User: The target is an anti-sigma factor antagonist from Actinophytocola, possibly a single domain of it: MLRIRRRTVTGGVAIVSVAGEIDLVTADTFRDSLSPHLSDPTTTLLVCDLSQVEFLGCIGLSILVDARSALTARGARLSVVANNPAVLRPVTVTGLRDVLRLSPDLPAALDQSTVD

The starting binder is a nanobody, numbered sequentially along its chain: QVQLQESGGGLVQPGGSLRLSCAASGSISSIGTMGWYRQAPGKQRELVAAITRLGITYYADSVKGRFTISRDNAKNTVYLQMNSLKPEDTAVYYCTAVGFLSDGQYWGQGTQVTVSS

Folding the sequences together gives this model.
Amino acid sequence: MLRIRRRTVTGGVAIVSVAGEIDLVTADTFRDSLSPHLSDPTTTLLVCDLSQVEFLGCIGLSILVDARSALTARGARLSVVANNPAVLRPVTVTGLRDVLRLSPDLPAALDQSTVD
Amino acid sequence: QVQLQESGGGLVQPGGSLRLSCAASGSISSIGTMGWYRQAPGKQRELVAAITRLGITYYADSVKGRFTISRDNAKNTVYLQMNSLKPEDTAVYYCTAVGFLSDGQYWGQGTQVTVSS
């Protein structure tokens, strides 16, 4: 079961909030939630809030890394909110902490538009 | 390191078609999104089309419906089919690739596309 909320804020920021399990069964739903923002030239930062995700499978990691590379290709950025073991453990075990920009909460993710 | 080699550019009349190809070599197992930028004289470089490793596509509004991007992951090659070409499509087209597991972005040397009567 996967629940998704999508919203935009000023300054080219899009937020996709995800709850439930990201696995082979739900992968298409997860991918489709990100796709409009990957294609939107006005989106300069996509925040993927996974704080309510209960399981993050390998396909979900691949979708996130794919989204990061797509945004980078056009000069935009991906930020991932991850503050629970269901997300932090698979990201850590796969060595993707250096690839995915993790933030502990939404305010921290939104600060990624600042200098640093 | 990744090297990108473009081909398929040239001179074509308005309404004509060209197909650009870009083959990647080097550390190719780490390639994520591939795409095409173009730059006309006196203008800024612009992203024309991109396709992710998982097949998600992007197109600039000016080329939607006329250009199609595709990739062959087995050959690490990206293609840009350009139909219904217009004089405003005249530019140097640059292949680009972004790392799948790294932050690197790589560029080809460019291929000239000229659309003229």
């Amino acid at each position: 079961m996967l629940r998704i909320r999508r919203r935009t804020v000023t300054g080219g920021v899009a937020i996709v909030s995800v709850a439930g399990e990201i696995d082979l069964v739900t992968a298409d739903t997860f991918r489709d939630s990100l796709s409009p923002h990957l294609s939107d030239p006005t989106t300069t930062l996509l925040v993927c809030d996974l704080s309510q995700v209960e399981f993050l499978g390998c396909i979900g990691l691949s979708i996130l890394v794919d989204a990061r590379s797509a945004l980078t290709a056009r000069g935009a950025r991906l930020s991932v909110v991850a503050n629970n073991p269901a997300v932090l453990r698979p990201v850590t075990v796969t060595g993707l902490r250096d690839v995915l920009r993790l933030s502990p909460d939404l305010p921290a993710a939104l600060d990624q538009s600042t200098v640093d | 390191q990744v090297q990108l080699q473009e081909s398929g550019g040239g001179l074509v009349q308005p309404g004509g078609s060209l197909r650009l190809s870009c083959a990647a070599s080097g550390s190719i197992s780490s390639i994520g999104t591939m795409g095409w930028y173009r730059q006309a004289p006196g203008k800024q470089r612009e992203l024309v089309a991109a396709i992710t490793r998982l097949g998600i596509t992007y197109y600039a509004d000016s080329v939607k419906g006329r250009f199609t991007i595709s990739r062959d992951n087995a050959k690490n090659t990206v293609y840009l089919q350009m139909n219904s070409l217009k004089p405003e499509d005249t530019a140097v087209y640059y292949c680009t690739a972004v790392g799948f597991l790294s932050d690197g972005q790589y560029w080809g040397q460019g291929t000239q596309v000229t659309v003229s009567s």

How does it sit?

Reply: Mainly along the target helix carrying D66 to A73. The binder's T33, in CDR1, hydrogen-bonds to S69 and A70. In CDR2, T52 and the backbones of R53 and L54 bond to target D66, while I56 and Y58 reach R31 and S39 on another helix. CDR3 covers V65 and T72 and surrounds R68. Framework residues Y37 and L47 meet target A73 and R74. All structures and outcomes here are model predictions, plausible but not measured.

User: Does F100H send binding up, down or flat?

Reply: Down sharply, by prediction. The binder's F100, in CDR3, rests against target V65 and D66, and its backbone bonds to R68. With histidine the model finds no reliable placement for the binder. A smaller, more polar ring is probably a poor cover for the hydrophobic valine.

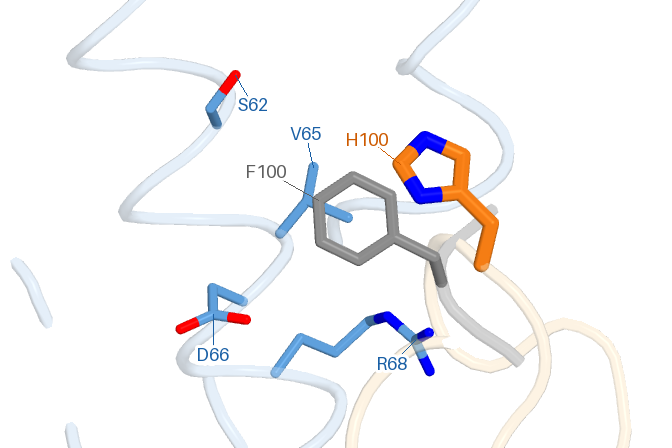
F100H is overlaid on the parent's pose near target V65, D66 and R68, with the old side chain gray, the new one orange and target residues blue. These views use one predicted model apiece and draw its polar contacts as dashes; the description keeps to bonds found in a majority of the models.

User: Does G32D+F100Y help or hurt?

Reply: It is predicted to hurt badly. The binder's G32, in CDR1, only grazes target S69. Aspartate adds charge there, while tyrosine adds a hydroxyl to the ring beside V65. The mutant has no dependable pose, and either mutation could be responsible.

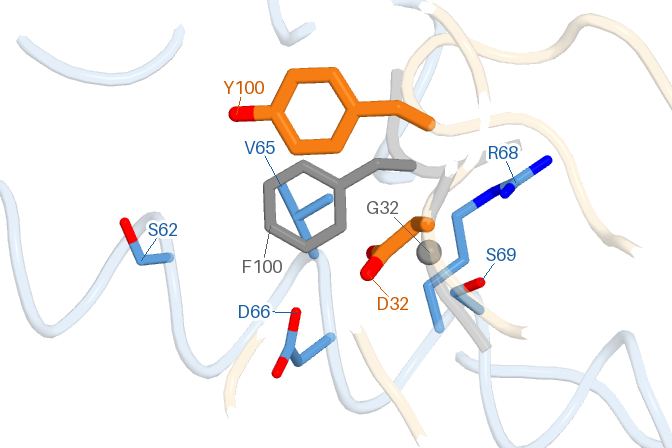
G32D+F100Y is shown with target V65, D66, R68 and S69.

User: Is T52F likely to gain or lose affinity?

Reply: Likely to lose a great deal. The parent's T52 hydrogen-bonds to target D66 and fits against D66 and A70. Phenylalanine cannot make that bond and probably crowds the helix, which may explain why docking becomes uncertain.

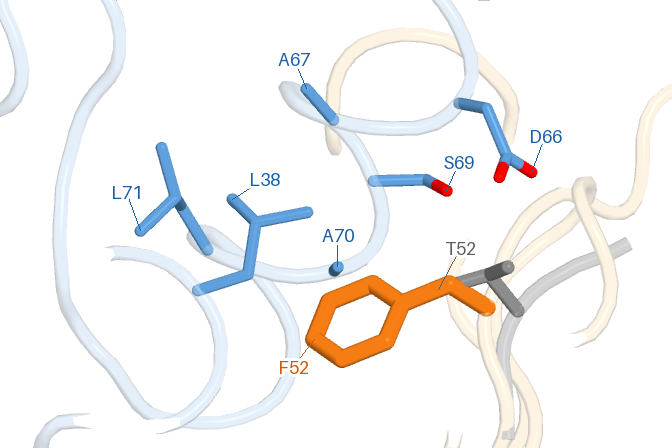
T52F is overlaid on the parent's pose near target D66, A67 and A70.

User: Does G32P+R53Y enhance binding?

Reply: No, predicted binding falls steeply, with no clear pose. The binder's R53 bonds to target D66 through its backbone, which tyrosine could do too in principle. Proline might distort CDR1 near S69, or losing arginine's charge near D66 might matter, but the pair cannot be separated.

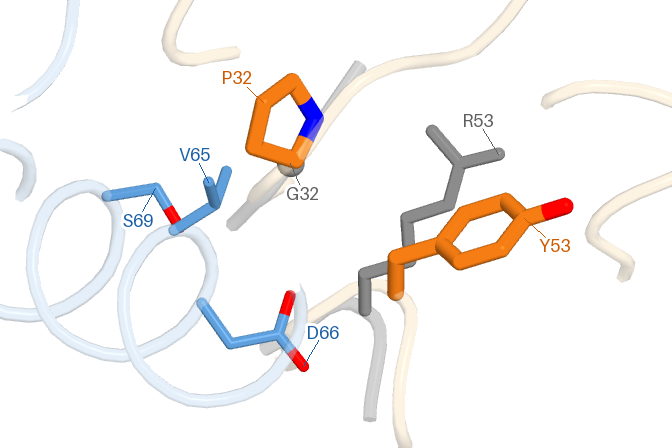
G32P+R53Y is shown with target V65, D66 and S69.

User: Up, down or flat for I56A?

Reply: Far down, in the model. The binder's I56 leans on target R31, whose long side chain offers a nonpolar stretch. Alanine is probably too short to reach it, and the binder no longer settles convincingly.

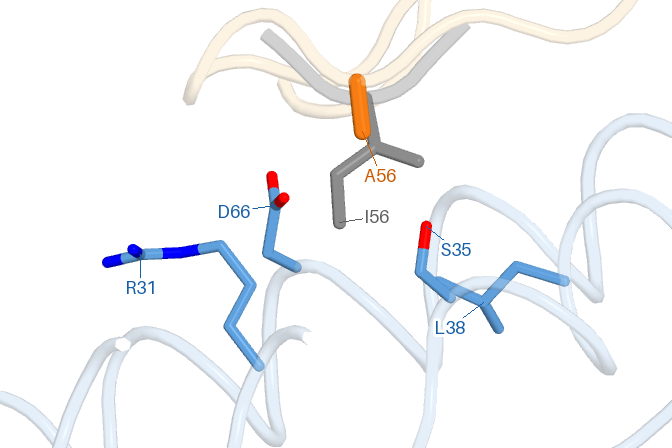
I56A is overlaid on the parent's pose near target R31, S35, L38 and D66.

User: Would T33G help or hurt?

Reply: The prediction is that it hurts greatly. The parent's T33 bonds to target S69 through both backbone and side chain, bonds to the A70 backbone, and nestles against S69, A70 and A73. Glycine removes the hydroxyl and the close fit, and may loosen the loop. No trustworthy pose remains.

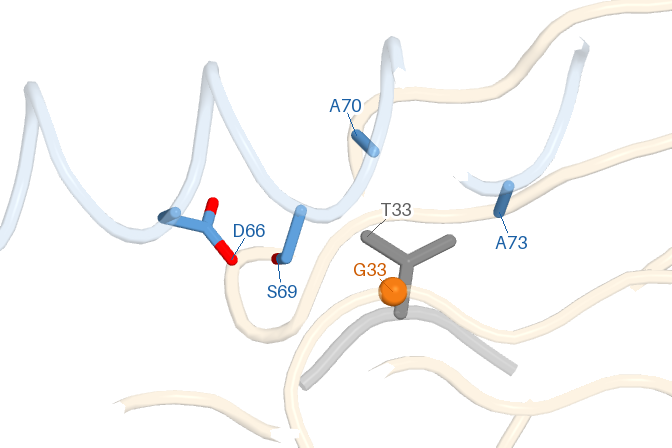
T33G is shown with target S69, A70 and A73.

User: Should D103E gain or lose affinity?

Reply: It is expected to lose heavily. The binder's D103, in CDR3, forms a salt bridge with target R68. Glutamate keeps the charge, yet the complex becomes ill-defined. Its extra carbon may misplace the carboxylate, suggesting that reach matters as well as charge.

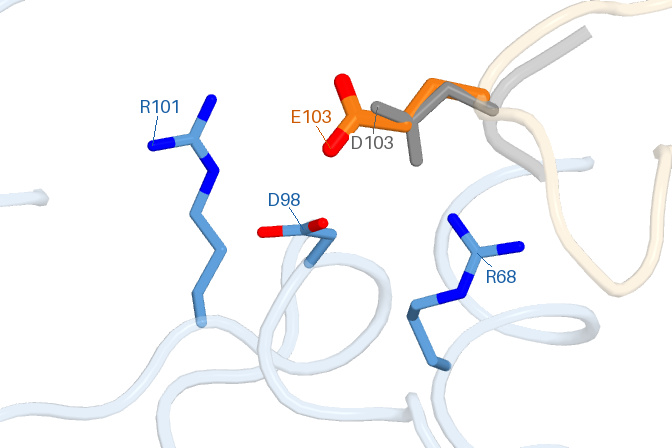
D103E is shown with target R68, D98 and R101.

User: Is binding enhanced by V98L?

Reply: No, modelled binding is much reduced. The binder's V98, in CDR3, lies against target S69, T72 and A73. Leucine is also hydrophobic, but it is longer and branches farther out. The model cannot place this mutant with assurance, perhaps because the space suits only a compact side chain.

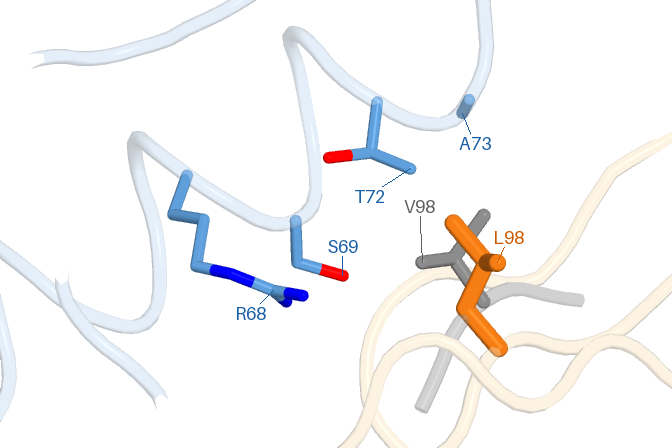
V98L is shown with target S69, T72 and A73.

User: Which way does G32M+L54Y move binding?

Reply: Well down, as computed. The parent's L54 touches target I63 and D66, and its backbone bonds to D66. Tyrosine puts a bigger, more polar group there, while methionine adds bulk near S69. Either might cause crowding, and no firm pose emerges to tell which.

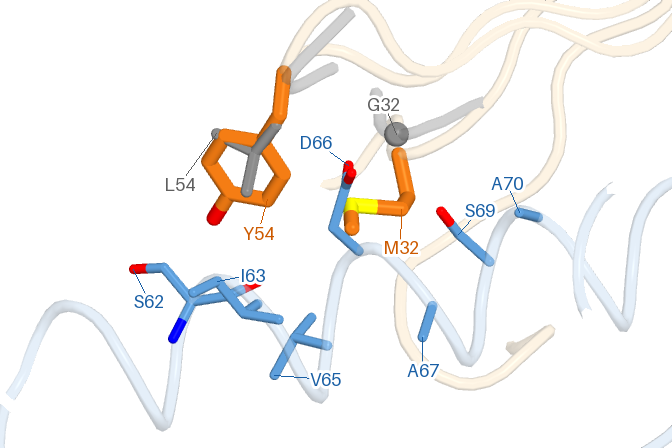
G32M+L54Y is overlaid on the parent's pose near target I63, D66 and S69.

User: Does L54S+D103Y help or hurt?

Reply: It hurts severely in the prediction, leaving the binder's placement unresolved. Serine gives up leucine's hydrophobic contact with target I63, and tyrosine cannot form the salt bridge with R68. Both losses plausibly matter, though their shares are unknown.

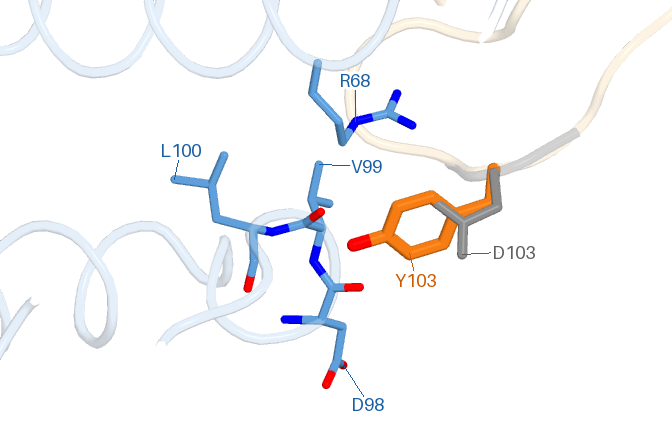
D103Y is overlaid on the parent's pose near target R68, D98, V99 and L100.

User: Would you expect V98D to gain or lose affinity?

Reply: I would expect a large loss, and the model offers no secure pose. Aspartate is close to valine in size, but would probably bury a charge against target T72 and A73. Together with V98L, this suggests the position needs to be both compact and nonpolar.

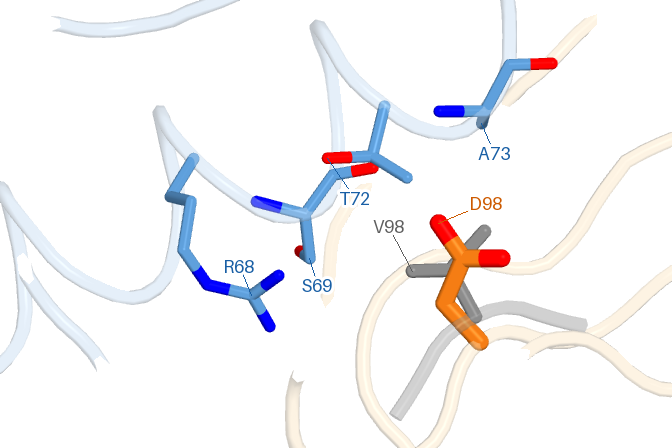
V98D is shown with target S69, T72 and A73.

User: Does T33R+F100Y strengthen binding?

Reply: No, it is predicted to weaken it greatly, with no settled arrangement. Arginine replaces the small threonine fitted against target S69 and A70 with a long, charged chain. Tyrosine again adds polarity by V65, but it has not been seen alone, so the blame stays unassigned.

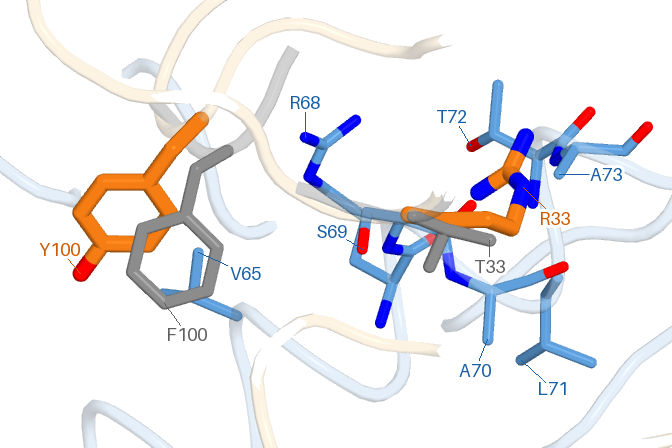
T33R+F100Y is overlaid on the parent's pose near target V65, R68, S69 and A70.

User: Is binding up, down or flat with T52S?

Reply: Up, by prediction, and this mutant becomes the parent. Serine keeps the hydrogen bond to target D66 while dropping threonine's close contact with D66 and A70. Lost contact does not itself explain a gain, but alongside T52F it suggests a tight spot that favors a hydroxyl with minimal bulk.

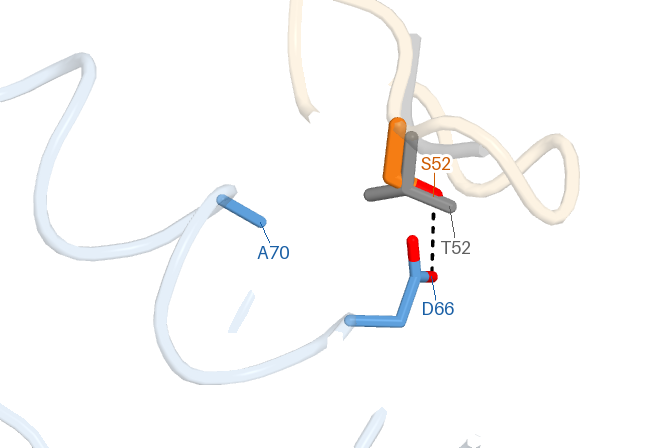
T52S is shown with target D66 and A70.

User: Does T33F help or hurt?

Reply: It hurts a lot, according to the model, which loses any definite pose. Phenylalanine lacks the hydroxyl that bonds to target S69 and A70, and probably cannot fit so near the helix. With glycine also faring poorly, the binder seems to need threonine's size and hydrogen bonding here.

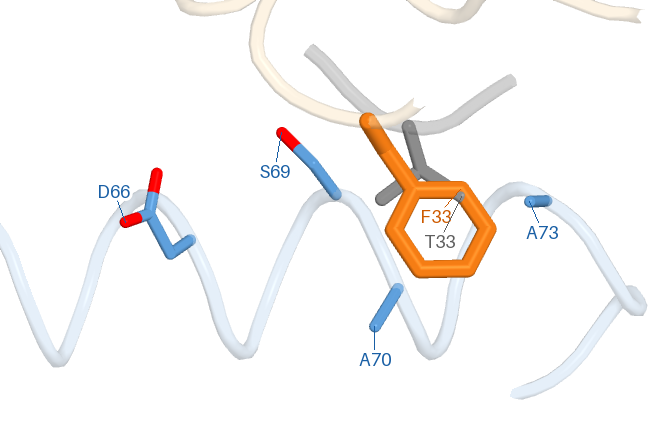
T33F is shown with target S69, A70 and A73.

User: Is I28V+G104E likely to gain or lose affinity?

Reply: Likely to gain, and both mutations join T52S in the parent. Neither binder position, 28 in CDR1 or 104 in CDR3, touches the target consistently before or after. Elsewhere, the binder's L101 now meets target V65, while its Q105 loses a hydrogen bond to the A73 backbone. A shift in loop shape is possible, but the contacts do not clearly explain the gain or credit either mutation.

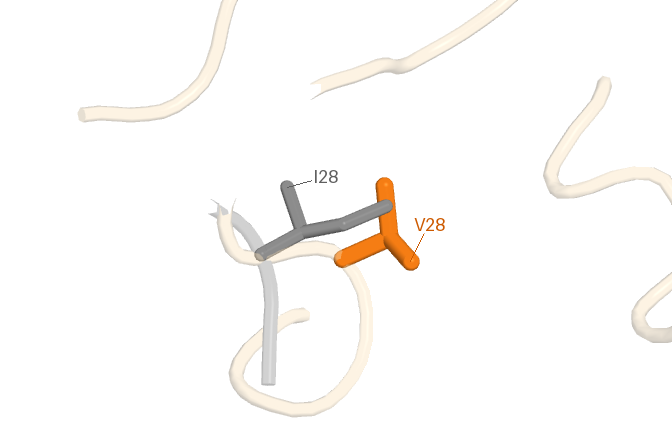
I28V is shown with the old binder overlaid on the new pose and no target residue near enough to draw.

User: Does T57K+F100M enhance binding?

Reply: No, predicted binding is about the same, so the parent stays. The binder's T57, in CDR2, bonds to target S39 through its backbone in this parent, and lysine preserves that. Methionine keeps the contact with V65 but loses those with D66 and R68. Position 100 may therefore need hydrophobicity more than a ring, although lysine could be masking a cost.

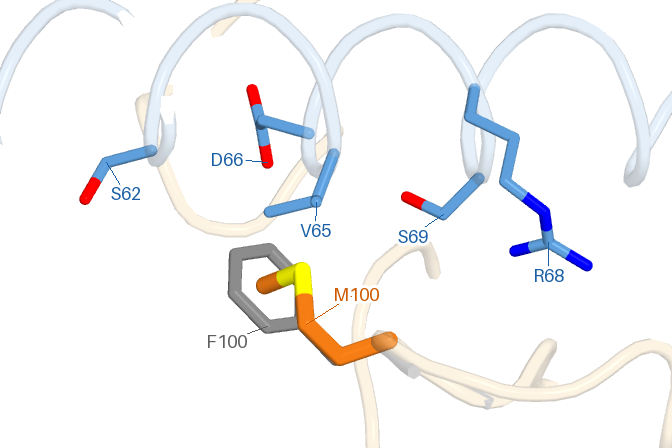
F100M is shown with target V65, D66 and R68.

User: Up, down or flat for I56F+Y58S?

Reply: Up, as modelled, and both mutations are kept. In this parent I56 touches target L38, whereas F56 spreads across R31, S35, L38, D66 and A67, bridging the two helices. S58 keeps tyrosine's contact with S39 but gives up P41 and R74. The binder's L54 also gains target S62, and T57 loses its bond to S39. Better filling by phenylalanine would fit the I56A result, but serine may contribute, perhaps by making room.

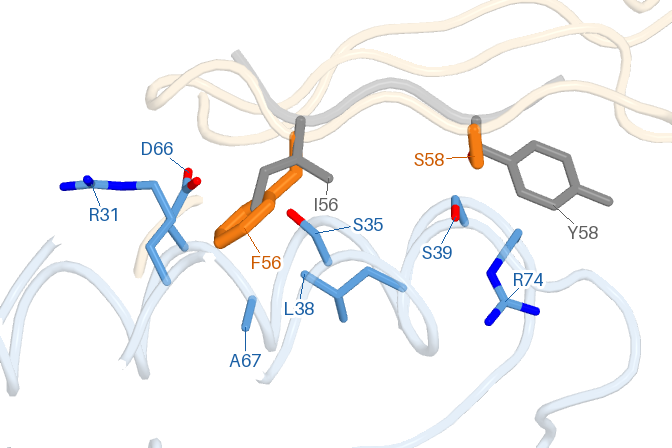
I56F+Y58S is shown with target R31, S35, L38, S39, D66, A67 and R74.

User: Which design is best overall?

Reply: The one carrying I28V+T52S+I56F+Y58S+G104E, which has a confidently modelled interface and is predicted to bind far better than the start: QVQLQESGGGLVQPGGSLRLSCAASGSVSSIGTMGWYRQAPGKQRELVAAISRLGFTSYADSVKGRFTISRDNAKNTVYLQMNSLKPEDTAVYYCTAVGFLSDEQYWGQGTQVTVSS

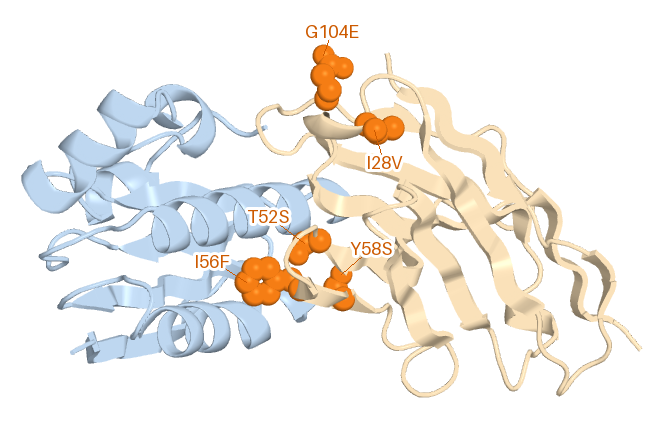
The whole final complex is shown with the target pale blue, the binder pale orange and side chains that differ from the start as orange spheres.

User: What does this target want from a binder?

Reply: The predictions favor a close fit along the target helix from S62 to A73, with hydrogen bonds to D66 and S69 and a salt bridge to R68. On the binder, that means threonine at 33, a small hydroxyl at 52, preferably serine, and aspartate at 103, with the backbones of 53 and 54 facing D66.

Around those polar anchors, they favor hydrophobic side chains sized to each site: valine at 98 against target T72 and A73, leucine at 54 by I63, and phenylalanine or possibly methionine at 100 over V65. The roomier space toward target R31 and L38 suits phenylalanine at 56, at least with serine at 58.

They disfavor large rings at 33 and 52, trimming 33 or 56, extra length at 98 or 103, charge at 98 and histidine at 100. Keeping G32 is the cautious choice, since its replacements all fare poorly, though always alongside another mutation.